User: I want to learn what makes a nanobody better against one target, the DUF3158 family protein from Entomomonas. I have two sequences, numbered sequentially along each chain.
Target: MQNSEQSAYKLAEQIVSSSAEQIASLKGLLKGKGEHEDSALLISHAKYLKPKIFRLMEELLVIVNQPPYTLFDLRMRIQNSAGDNSYLRWRNSDFTLMGVHIWENAMLNPPVRNEQSLKWLNDLAYFEIARLELNKHMSYLSILSKQHKEHLQNLDKVTMVLKKSTEQFKR
Starting nanobody: QVQLVESGGGLVQPGRSLRLSCAASGYDISSDLMAWYRQAPGKQRELVASIFSDGGTRYADSVKGRFTISRDNGKNTVYLQMNSLKPEDTAVYYCNVQTIDYWGQGTQVTVSS

The two are predicted to dock like this:
Amino acid sequence: MQNSEQSAYKLAEQIVSSSAEQIASLKGLLKGKGEHEDSALLISHAKYLKPKIFRLMEELLVIVNQPPYTLFDLRMRIQNSAGDNSYLRWRNSDFTLMGVHIWENAMLNPPVRNEQSLKWLNDLAYFEIARLELNKHMSYLSILSKQHKEHLQNLDKVTMVLKKSTEQFKR
Amino acid sequence: QVQLVESGGGLVQPGRSLRLSCAASGYDISSDLMAWYRQAPGKQRELVASIFSDGGTRYADSVKGRFTISRDNGKNTVYLQMNSLKPEDTAVYYCNVQTIDYWGQGTQVTVSS
Repeated sequence: MQNSEQSAYKLAEQIVSSSAEQIASLKGLLKGKGEHEDSALLISHAKYLKPKIFRLMEELLVIVNQPPYTLFDLRMRIQNSAGDNSYLRWRNSDFTLMGVHIWENAMLNPPVRNEQSLKWLNDLAYFEIARLELNKHMSYLSILSKQHKEHLQNLDKVTMVLKKSTEQFKR
Repeated sequence: QVQLVESGGGLVQPGRSLRLSCAASGYDISSDLMAWYRQAPGKQRELVASIFSDGGTRYADSVKGRFTISRDNGKNTVYLQMNSLKPEDTAVYYCNVQTIDYWGQGTQVTVSS
């Protein structure tokens, strides 16, 4: 019997599905009246989700950075600054080059040309899809957080301007 | 100047236990993605266990319930507790730091009656 639950392709699909579920948890928090608390909740929830997406990125690394895929002179890495943005990147095996062209060249120049390498190429194509999806989800959380932080600053400014204006009437 | 030194391998009878250690120097492995791999003669290296930055773990199906990966950040060391060893577990076991793709030299585990 084919063990499809343990295949690298299936594991990568589960990772992407789990990431989408994490992003979907924002759904109910997008309701609001422009209040300070609405944006604060969204910022807090984005902060809660980032480590969960990061863990899924790590799980994808483990799947990709092992045989047979390591035969392709191809490695996946997390590029991050702690606490900020974390992104998945392709690298060659000695980490001297980086970018999606590394994956593209590997796909076009497989180490073996047979039915088994066709299966590996199909897996590697999905790993690129998974990389794109996880990076998109992480980027969305960063953008959401930035936009709501800016909104909170603007709301604070409204309060400060009103306070300053009304104090002028006491003089 | 990164070093990973595996130890704790040896010859044991089936059903016995071993504890492998991977001591890191020149690199702080706390909160890093660490893994144990093994390679039997004539076979490809296979993933055995992973410990993630959040402390979560995953195991190959062939070792699930028998092996436990753990980390002692105070000693900068990752462990693999191997219980109920079988002849099929015979391999060289390697410690790996995934984020820098660095490997130890390996330690031999032989399970034979």
How does the starting design sit?

Reply: It sits mainly on target helices, with CDR3 reaching a neighbouring strand and loop. In CDR1, binder Leu33 packs on target Glu58, Leu61 and Val62. In CDR2, Phe52 lies over Arg55, Glu58 and Glu59, Ser53 hydrogen-bonds to Glu58, Asp54 pairs with Arg55, and Arg58 pairs with Glu59. In CDR3, Asp101 pairs with Arg75. All of this is computed: nobody has made or tested any of these binders, and every effect on binding is a prediction. Each candidate is compared with the current lead, which for now is the starting design.

User: Describe the change in predicted affinity resulting from p.Asp54Val.

Reply: Asp54, in CDR2, packs on target Arg55 and forms a salt bridge with it. Predicted affinity falls, so Asp54 stays. The candidate adopts a different pose, with Val54 against target Gln14 and Ile15. A likely reason is that uncharged valine cannot pair with Arg55.

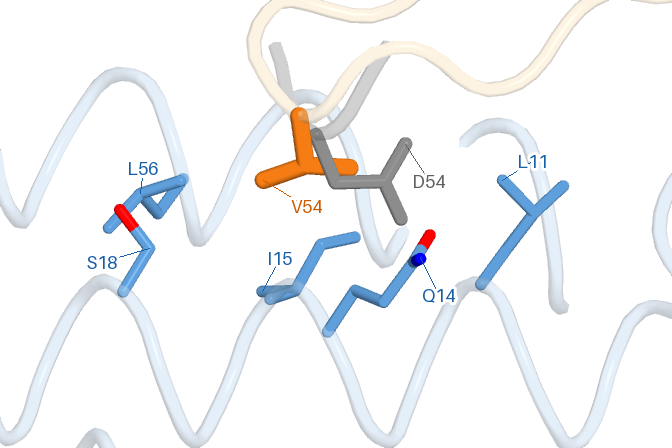
p.Asp54Val near target Gln14 and Ile15, with the old side chain in gray, the new one in orange and target residues in blue. Throughout, dashed lines are the polar contacts of just the one model drawn; the text goes by what most predictions agree on, which may be fewer bonds.

User: Would the p.Asp101Phe candidate be preferred over the current lead for engaging the target?

Reply: Asp101, in CDR3, forms a salt bridge with target Arg75 and packs on Phe95. Yes, the candidate is predicted to bind better, and Phe101 is carried forward. It packs on target Asn65, Arg75 and Phe95, while binder Leu47 gains contact with Gln66. The aromatic ring probably offers more packing surface than the aspartate, enough to outweigh the lost ion pair.

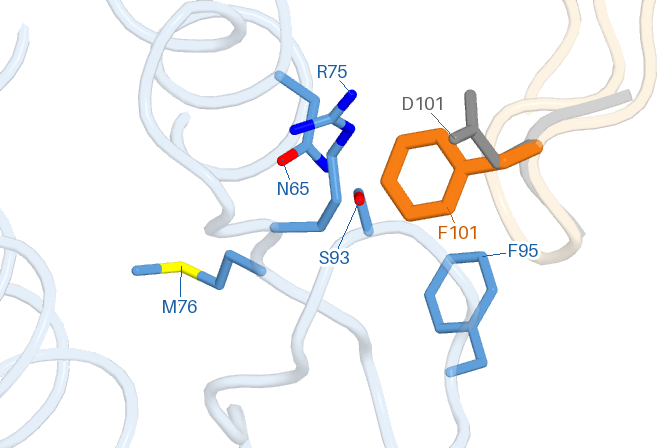
p.Asp101Phe beside target Asn65, Arg75 and Phe95.

User: I'm curious whether p.Ser50Glu with p.Arg58Tyr is predicted to hold the target more firmly than the current lead does.

Reply: Both positions are in CDR2. Ser50 only grazes target Val62; Arg58 forms a salt bridge with Glu59, despite sitting near like-charged Arg55. The prediction is no, far less firmly, and both substitutions are dropped. Neither new side chain gets a reliable placement. Tyr58 lacks the charge to pair with Glu59, and Glu50 brings an acid close to nonpolar Val62, but the pair cannot show which matters more.

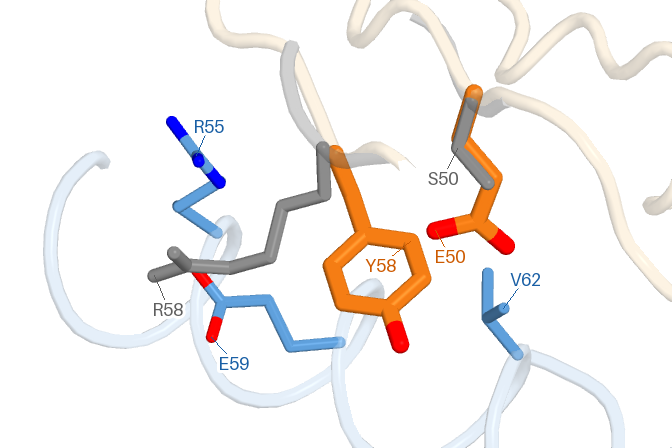
p.Ser50Glu and p.Arg58Tyr near target Arg55, Glu59 and Val62, laid onto the earlier design's pose.

User: Is p.Gln98Lys deleterious to predicted binding of the target?

Reply: Gln98, in CDR3, lightly touches target Leu61, Val62 and Asn65. Yes, it is predicted to be deleterious, so Gln98 stays. Lys98 does pack on Val62, and its side chain hydrogen-bonds to the backbone of Asn65, but binder Leu47 loses Gln66. Placing a charge beside nonpolar Leu61 and Val62 may cost more than the new bond returns.

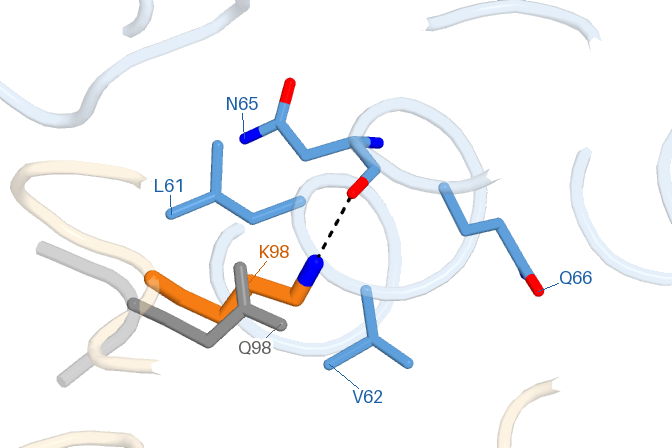
p.Gln98Lys near target Leu61, Val62 and Asn65.

User: What's the verdict on p.Leu33Tyr?

Reply: Leu33 packs on target Glu58, Leu61 and Val62. Unfavourable, with much weaker binding predicted; Leu33 stays. The model finds no dependable position for Tyr33. The larger, more polar side chain may simply not suit the space leucine fills.

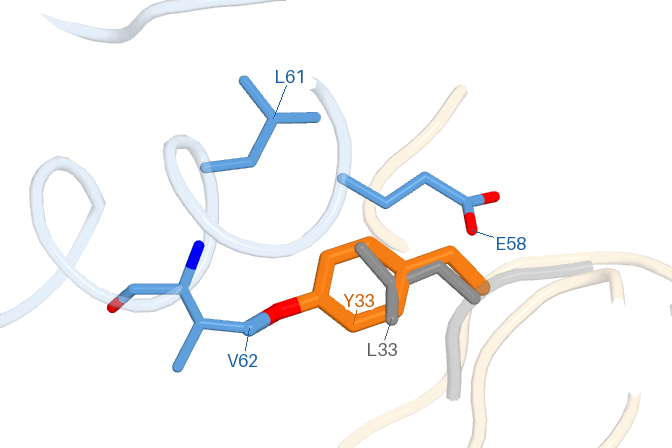
p.Leu33Tyr facing target Glu58, Leu61 and Val62.

User: Describe the change in predicted affinity resulting from p.Phe52Glu.

Reply: Phe52, in CDR2, packs on target Arg55, Glu58, Glu59 and Val62. Predicted affinity falls sharply, and Phe52 is kept. Glu52 has no trustworthy pose. It removes the aromatic ring and sets a negative charge near two target glutamates, which probably repel it.

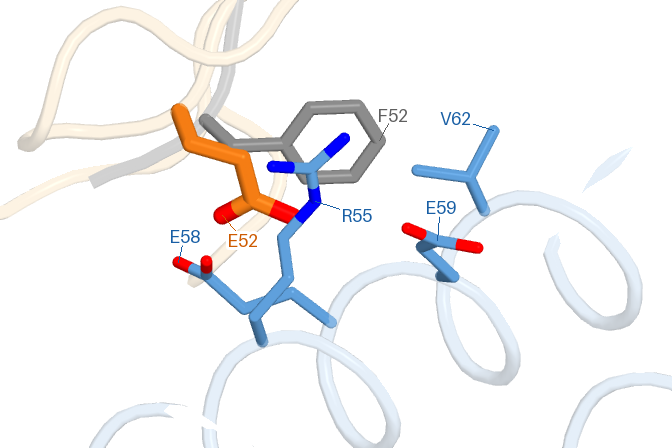
p.Phe52Glu near target Arg55, Glu58, Glu59 and Val62, laid onto the earlier design's pose.

User: Would the candidate with p.Ser53Thr and p.Thr99Tyr be preferred over the current lead?

Reply: Ser53, in CDR2, hydrogen-bonds to target Glu58 through both backbone and side chain. Thr99, in CDR3, uses its backbone to hydrogen-bond to Arg77. Yes, the candidate is predicted to bind better, and both substitutions are carried forward. Thr53 keeps its bonds and also packs on Glu58, while Tyr99 hydrogen-bonds to that same glutamate. Tyrosine's added size and hydroxyl may help, but the credit is shared.

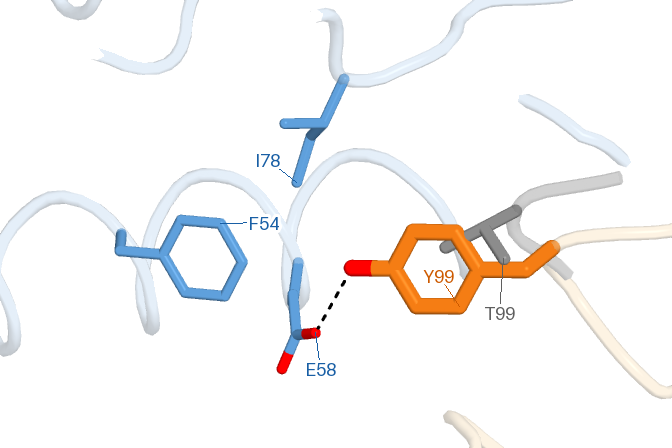
p.Thr99Tyr near target Phe54, Glu58 and Ile78.

User: Is p.Thr57Leu predicted to hold the target more firmly than the current lead does?

Reply: Thr57, in CDR2, scarcely meets target Arg55. Yes, more firmly by prediction, and Leu57 is carried forward. The one new contact is a hydrogen bond from its backbone to Arg55, whereas binder Phe101 loses contact with Thr70. The leucine side chain itself reaches nothing on the target, so the contacts leave the gain largely unexplained.

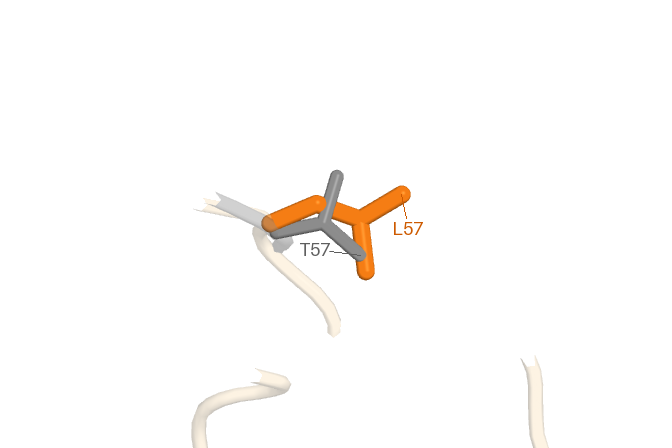
p.Thr57Leu, with no target residue close enough to be drawn.

User: Is p.Tyr99Ser deleterious to predicted binding?

Reply: Tyr99 hydrogen-bonds to target Glu58 and packs on it. Yes, strongly deleterious by prediction; Tyr99 stays. Ser99 makes only a backbone hydrogen bond to Arg77, and other contacts go too, including binder Leu33 with Leu61. Serine is probably too small to replace the tyrosine's reach to Glu58.

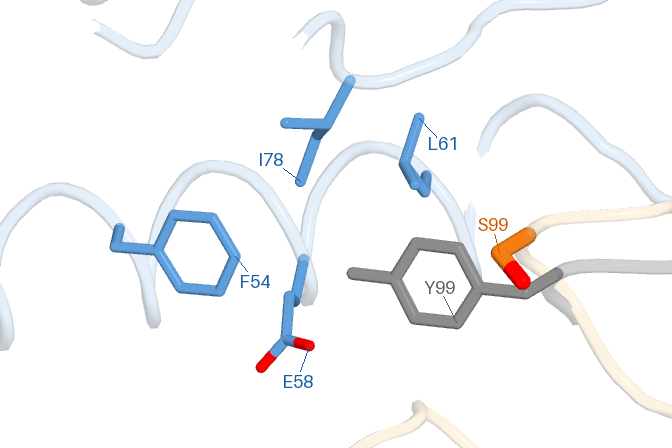
p.Tyr99Ser near target Phe54, Glu58, Leu61 and Ile78.

User: What's the verdict on p.Thr53Lys together with p.Arg58Met?

Reply: Thr53 hydrogen-bonds to and packs on target Glu58; Arg58 forms the salt bridge with Glu59. Unfavourable, with far weaker binding predicted, so neither is kept. Lys53 packs on Phe54 and retains only the backbone bond to Glu58, while Met58 just brushes Glu59 and Val62. Uncharged methionine cannot pair with Glu59, a plausible part of the loss, though the two effects are not separated.

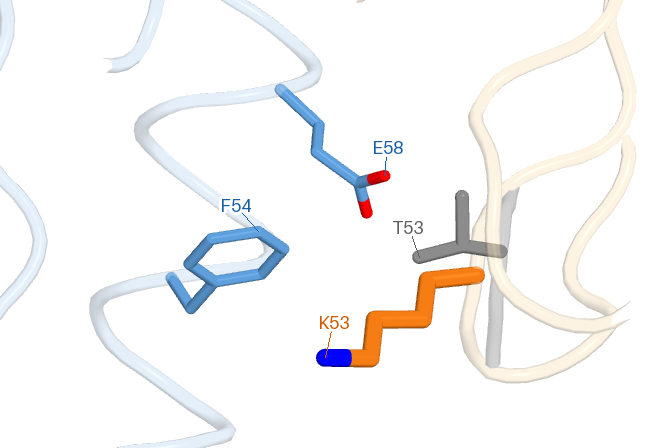
p.Thr53Lys near target Phe54 and Glu58.

User: Describe the change in predicted affinity resulting from p.Leu33Ile.

Reply: Leu33 packs on target Glu58, Leu61 and Val62. Predicted affinity falls, and Leu33 remains. Ile33 still meets Glu58 and Val62 but not Leu61, and the side chain of binder Tyr37 loses its hydrogen bond to the backbone of Val62. Isoleucine is just as greasy, so its different shape is the likelier problem.

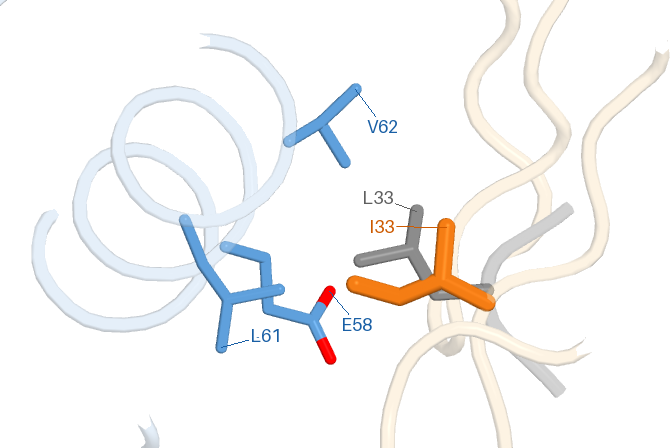
p.Leu33Ile near target Glu58, Leu61 and Val62.

User: Would the p.Phe52Ile candidate be preferred over the current lead?

Reply: Phe52 packs on target Arg55, Glu58 and Glu59. No, the current lead is predicted to bind far better, so Phe52 stays. Ile52 cannot be placed with confidence. It is nonpolar but smaller and lacks a ring, which suggests that greasiness alone is not enough here.

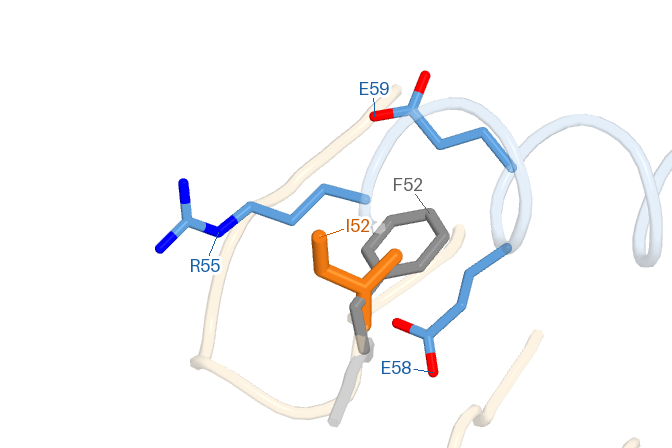
p.Phe52Ile near target Arg55, Glu58 and Glu59.

User: Is p.Phe101Tyr predicted to hold the target more firmly?

Reply: Phe101 packs on target Asn65, Arg75 and Phe95. No, just about as firmly by prediction, so the current lead keeps Phe101. Tyr101 holds those contacts, adds packing on Arg77, and its side chain hydrogen-bonds to the backbone of Met76. The shared aromatic ring probably does most of the work, with the extra bond bringing no clear net gain.

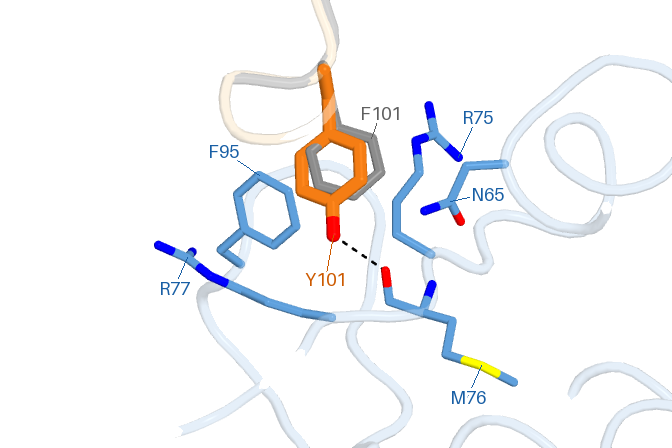
p.Phe101Tyr near target Asn65, Arg75, Met76, Arg77 and Phe95.

User: Is the pair p.Phe52Val and p.Tyr99Phe deleterious?

Reply: Phe52 packs on target Arg55, Glu58 and Glu59; Tyr99 packs on Glu58 and hydrogen-bonds to it. Yes, severely deleterious by prediction, and both are dropped. Neither new side chain has a settled position. Val52 loses size and the ring, while Phe99 loses the hydroxyl needed for a side-chain hydrogen bond; how the harm divides is unknown.

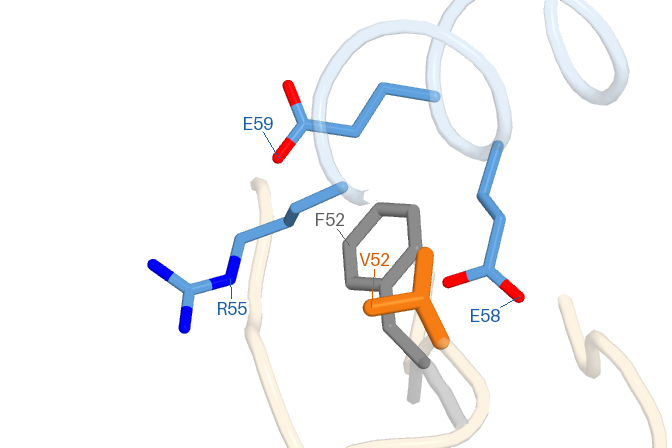
p.Phe52Val near target Arg55, Glu58 and Glu59.

User: What's the verdict on p.Leu33Pro?

Reply: Leu33 still packs on target Glu58, Leu61 and Val62. Unfavourable, with much weaker binding predicted; Leu33 stays. Pro33 touches only Glu58, and binder Gln98 loses Leu61 and Asn65. Proline is smaller and more rigid, so it probably cannot fill the same space.

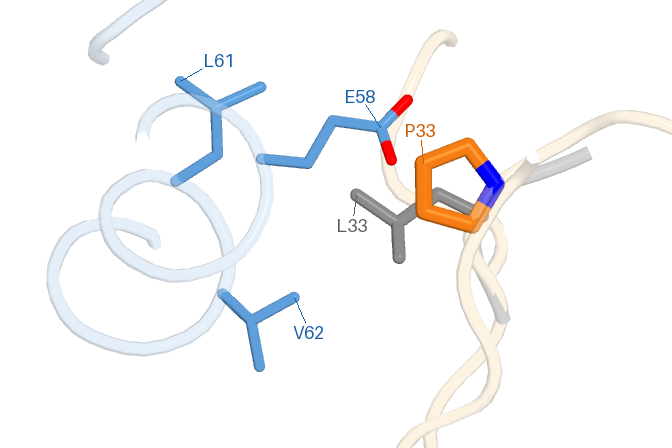
p.Leu33Pro near target Glu58, Leu61 and Val62.

User: Describe the change in predicted affinity resulting from p.Tyr99His.

Reply: Tyr99 packs on and hydrogen-bonds to target Glu58. Predicted affinity falls, so Tyr99 is retained. His99 keeps the bond and packs on Phe54, Glu58 and Ile78, so its own contacts do not explain the drop. Binder Tyr37 does lose its hydrogen bond to Val62 and its packing on Gln66, perhaps because the smaller ring fits differently.

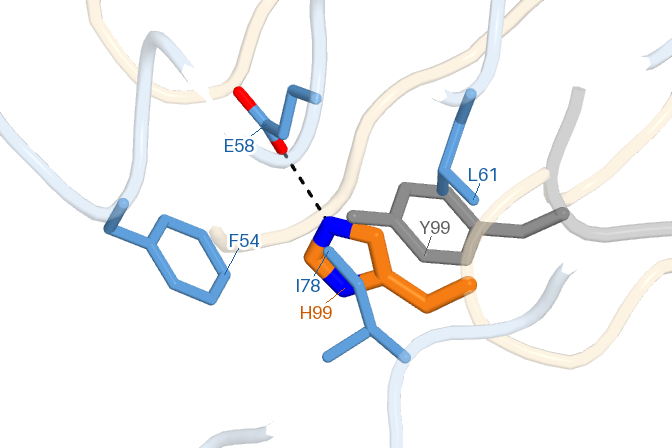
p.Tyr99His near target Phe54, Glu58 and Ile78.

User: Would the p.Gly56Asp candidate be preferred over the current lead?

Reply: Gly56, in CDR2, barely reaches target Arg55. No, the current lead is predicted to bind far better, and Gly56 stays. Asp56 gains a salt bridge with Arg55, yet binder Gln44 loses Pro68 and Trp120. Since Asp54 already pairs with Arg55, a second acid may add little, while glycine's flexibility is lost.

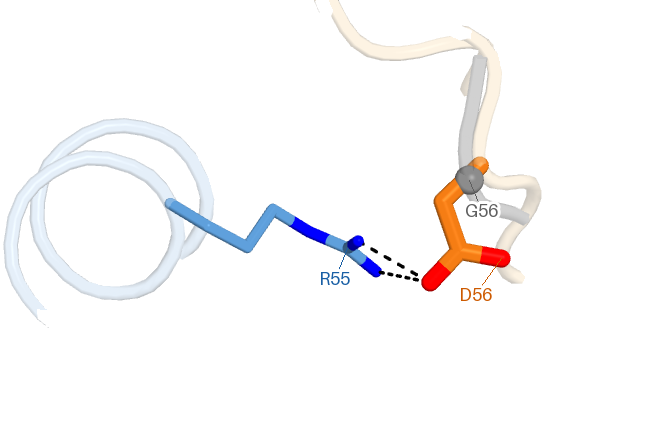
p.Gly56Asp beside target Arg55.

User: Is p.Gly56Asp with p.Leu57Ile predicted to hold the target more firmly?

Reply: Gly56 hardly touches target Arg55, and the backbone of Leu57 hydrogen-bonds to it. No, far less firmly by prediction, and neither is kept. Asp56 again pairs with Arg55, but Ile57 has no steady contact. Asp56 alone already does great predicted harm, so isoleucine's share is unclear.

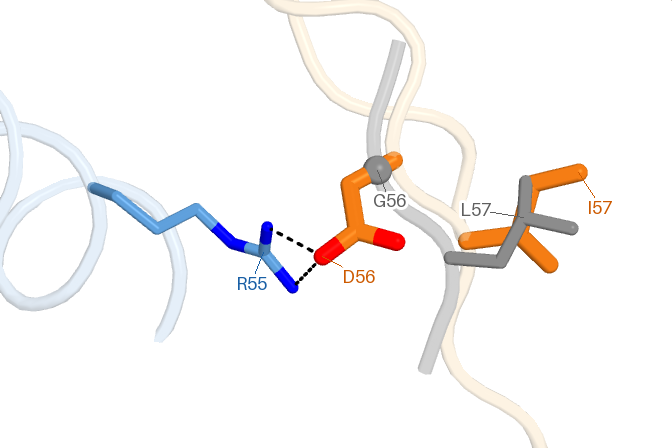
p.Gly56Asp and p.Leu57Ile near target Arg55.

User: Which design stands at the end?

Reply: The best is the one carrying p.Asp101Phe, p.Ser53Thr, p.Thr99Tyr and p.Thr57Leu, predicted to bind far better than the starting design.
Final nanobody: QVQLVESGGGLVQPGRSLRLSCAASGYDISSDLMAWYRQAPGKQRELVASIFTDGGLRYADSVKGRFTISRDNGKNTVYLQMNSLKPEDTAVYYCNVQYIFYWGQGTQVTVSS

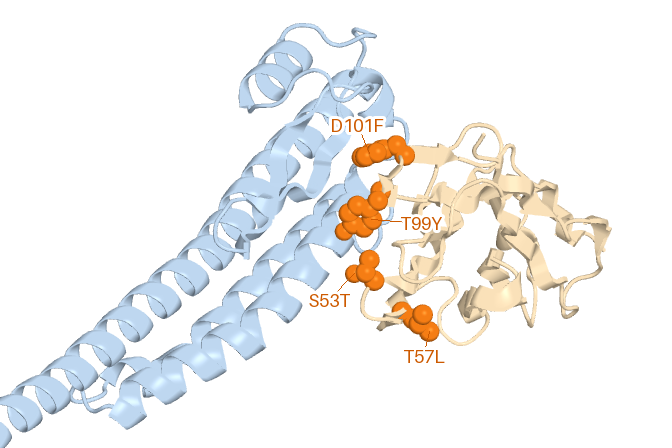
The whole final complex, with the target in pale blue, the binder in pale orange and the changed side chains as orange spheres.

User: So what does this target want from a binder?

Reply: The predictions favor a nonpolar and aromatic core ringed by matched polar contacts. At 33, leucine suits target Leu61 and Val62; isoleucine, tyrosine and proline all do worse. At 52, phenylalanine is favored over Glu58 and Glu59: glutamate and isoleucine each fail badly, as does valine in a pair. At 101, an aromatic ring against Phe95 seems to be what counts, whether phenylalanine or tyrosine.

At 99, tyrosine is favored for Glu58, over histidine and especially serine. Keep Asp54 for Arg55. Arg58 seems worth keeping for Glu59, and Thr53 for Glu58, though the evidence on both comes from paired substitutions. Leucine at 57 is predicted to help for reasons the contacts don't show.

Avoid lysine at 98 and aspartate at 56, where new polar bonds come with weaker predicted binding. An added contact does not, by itself, make a better predicted binder.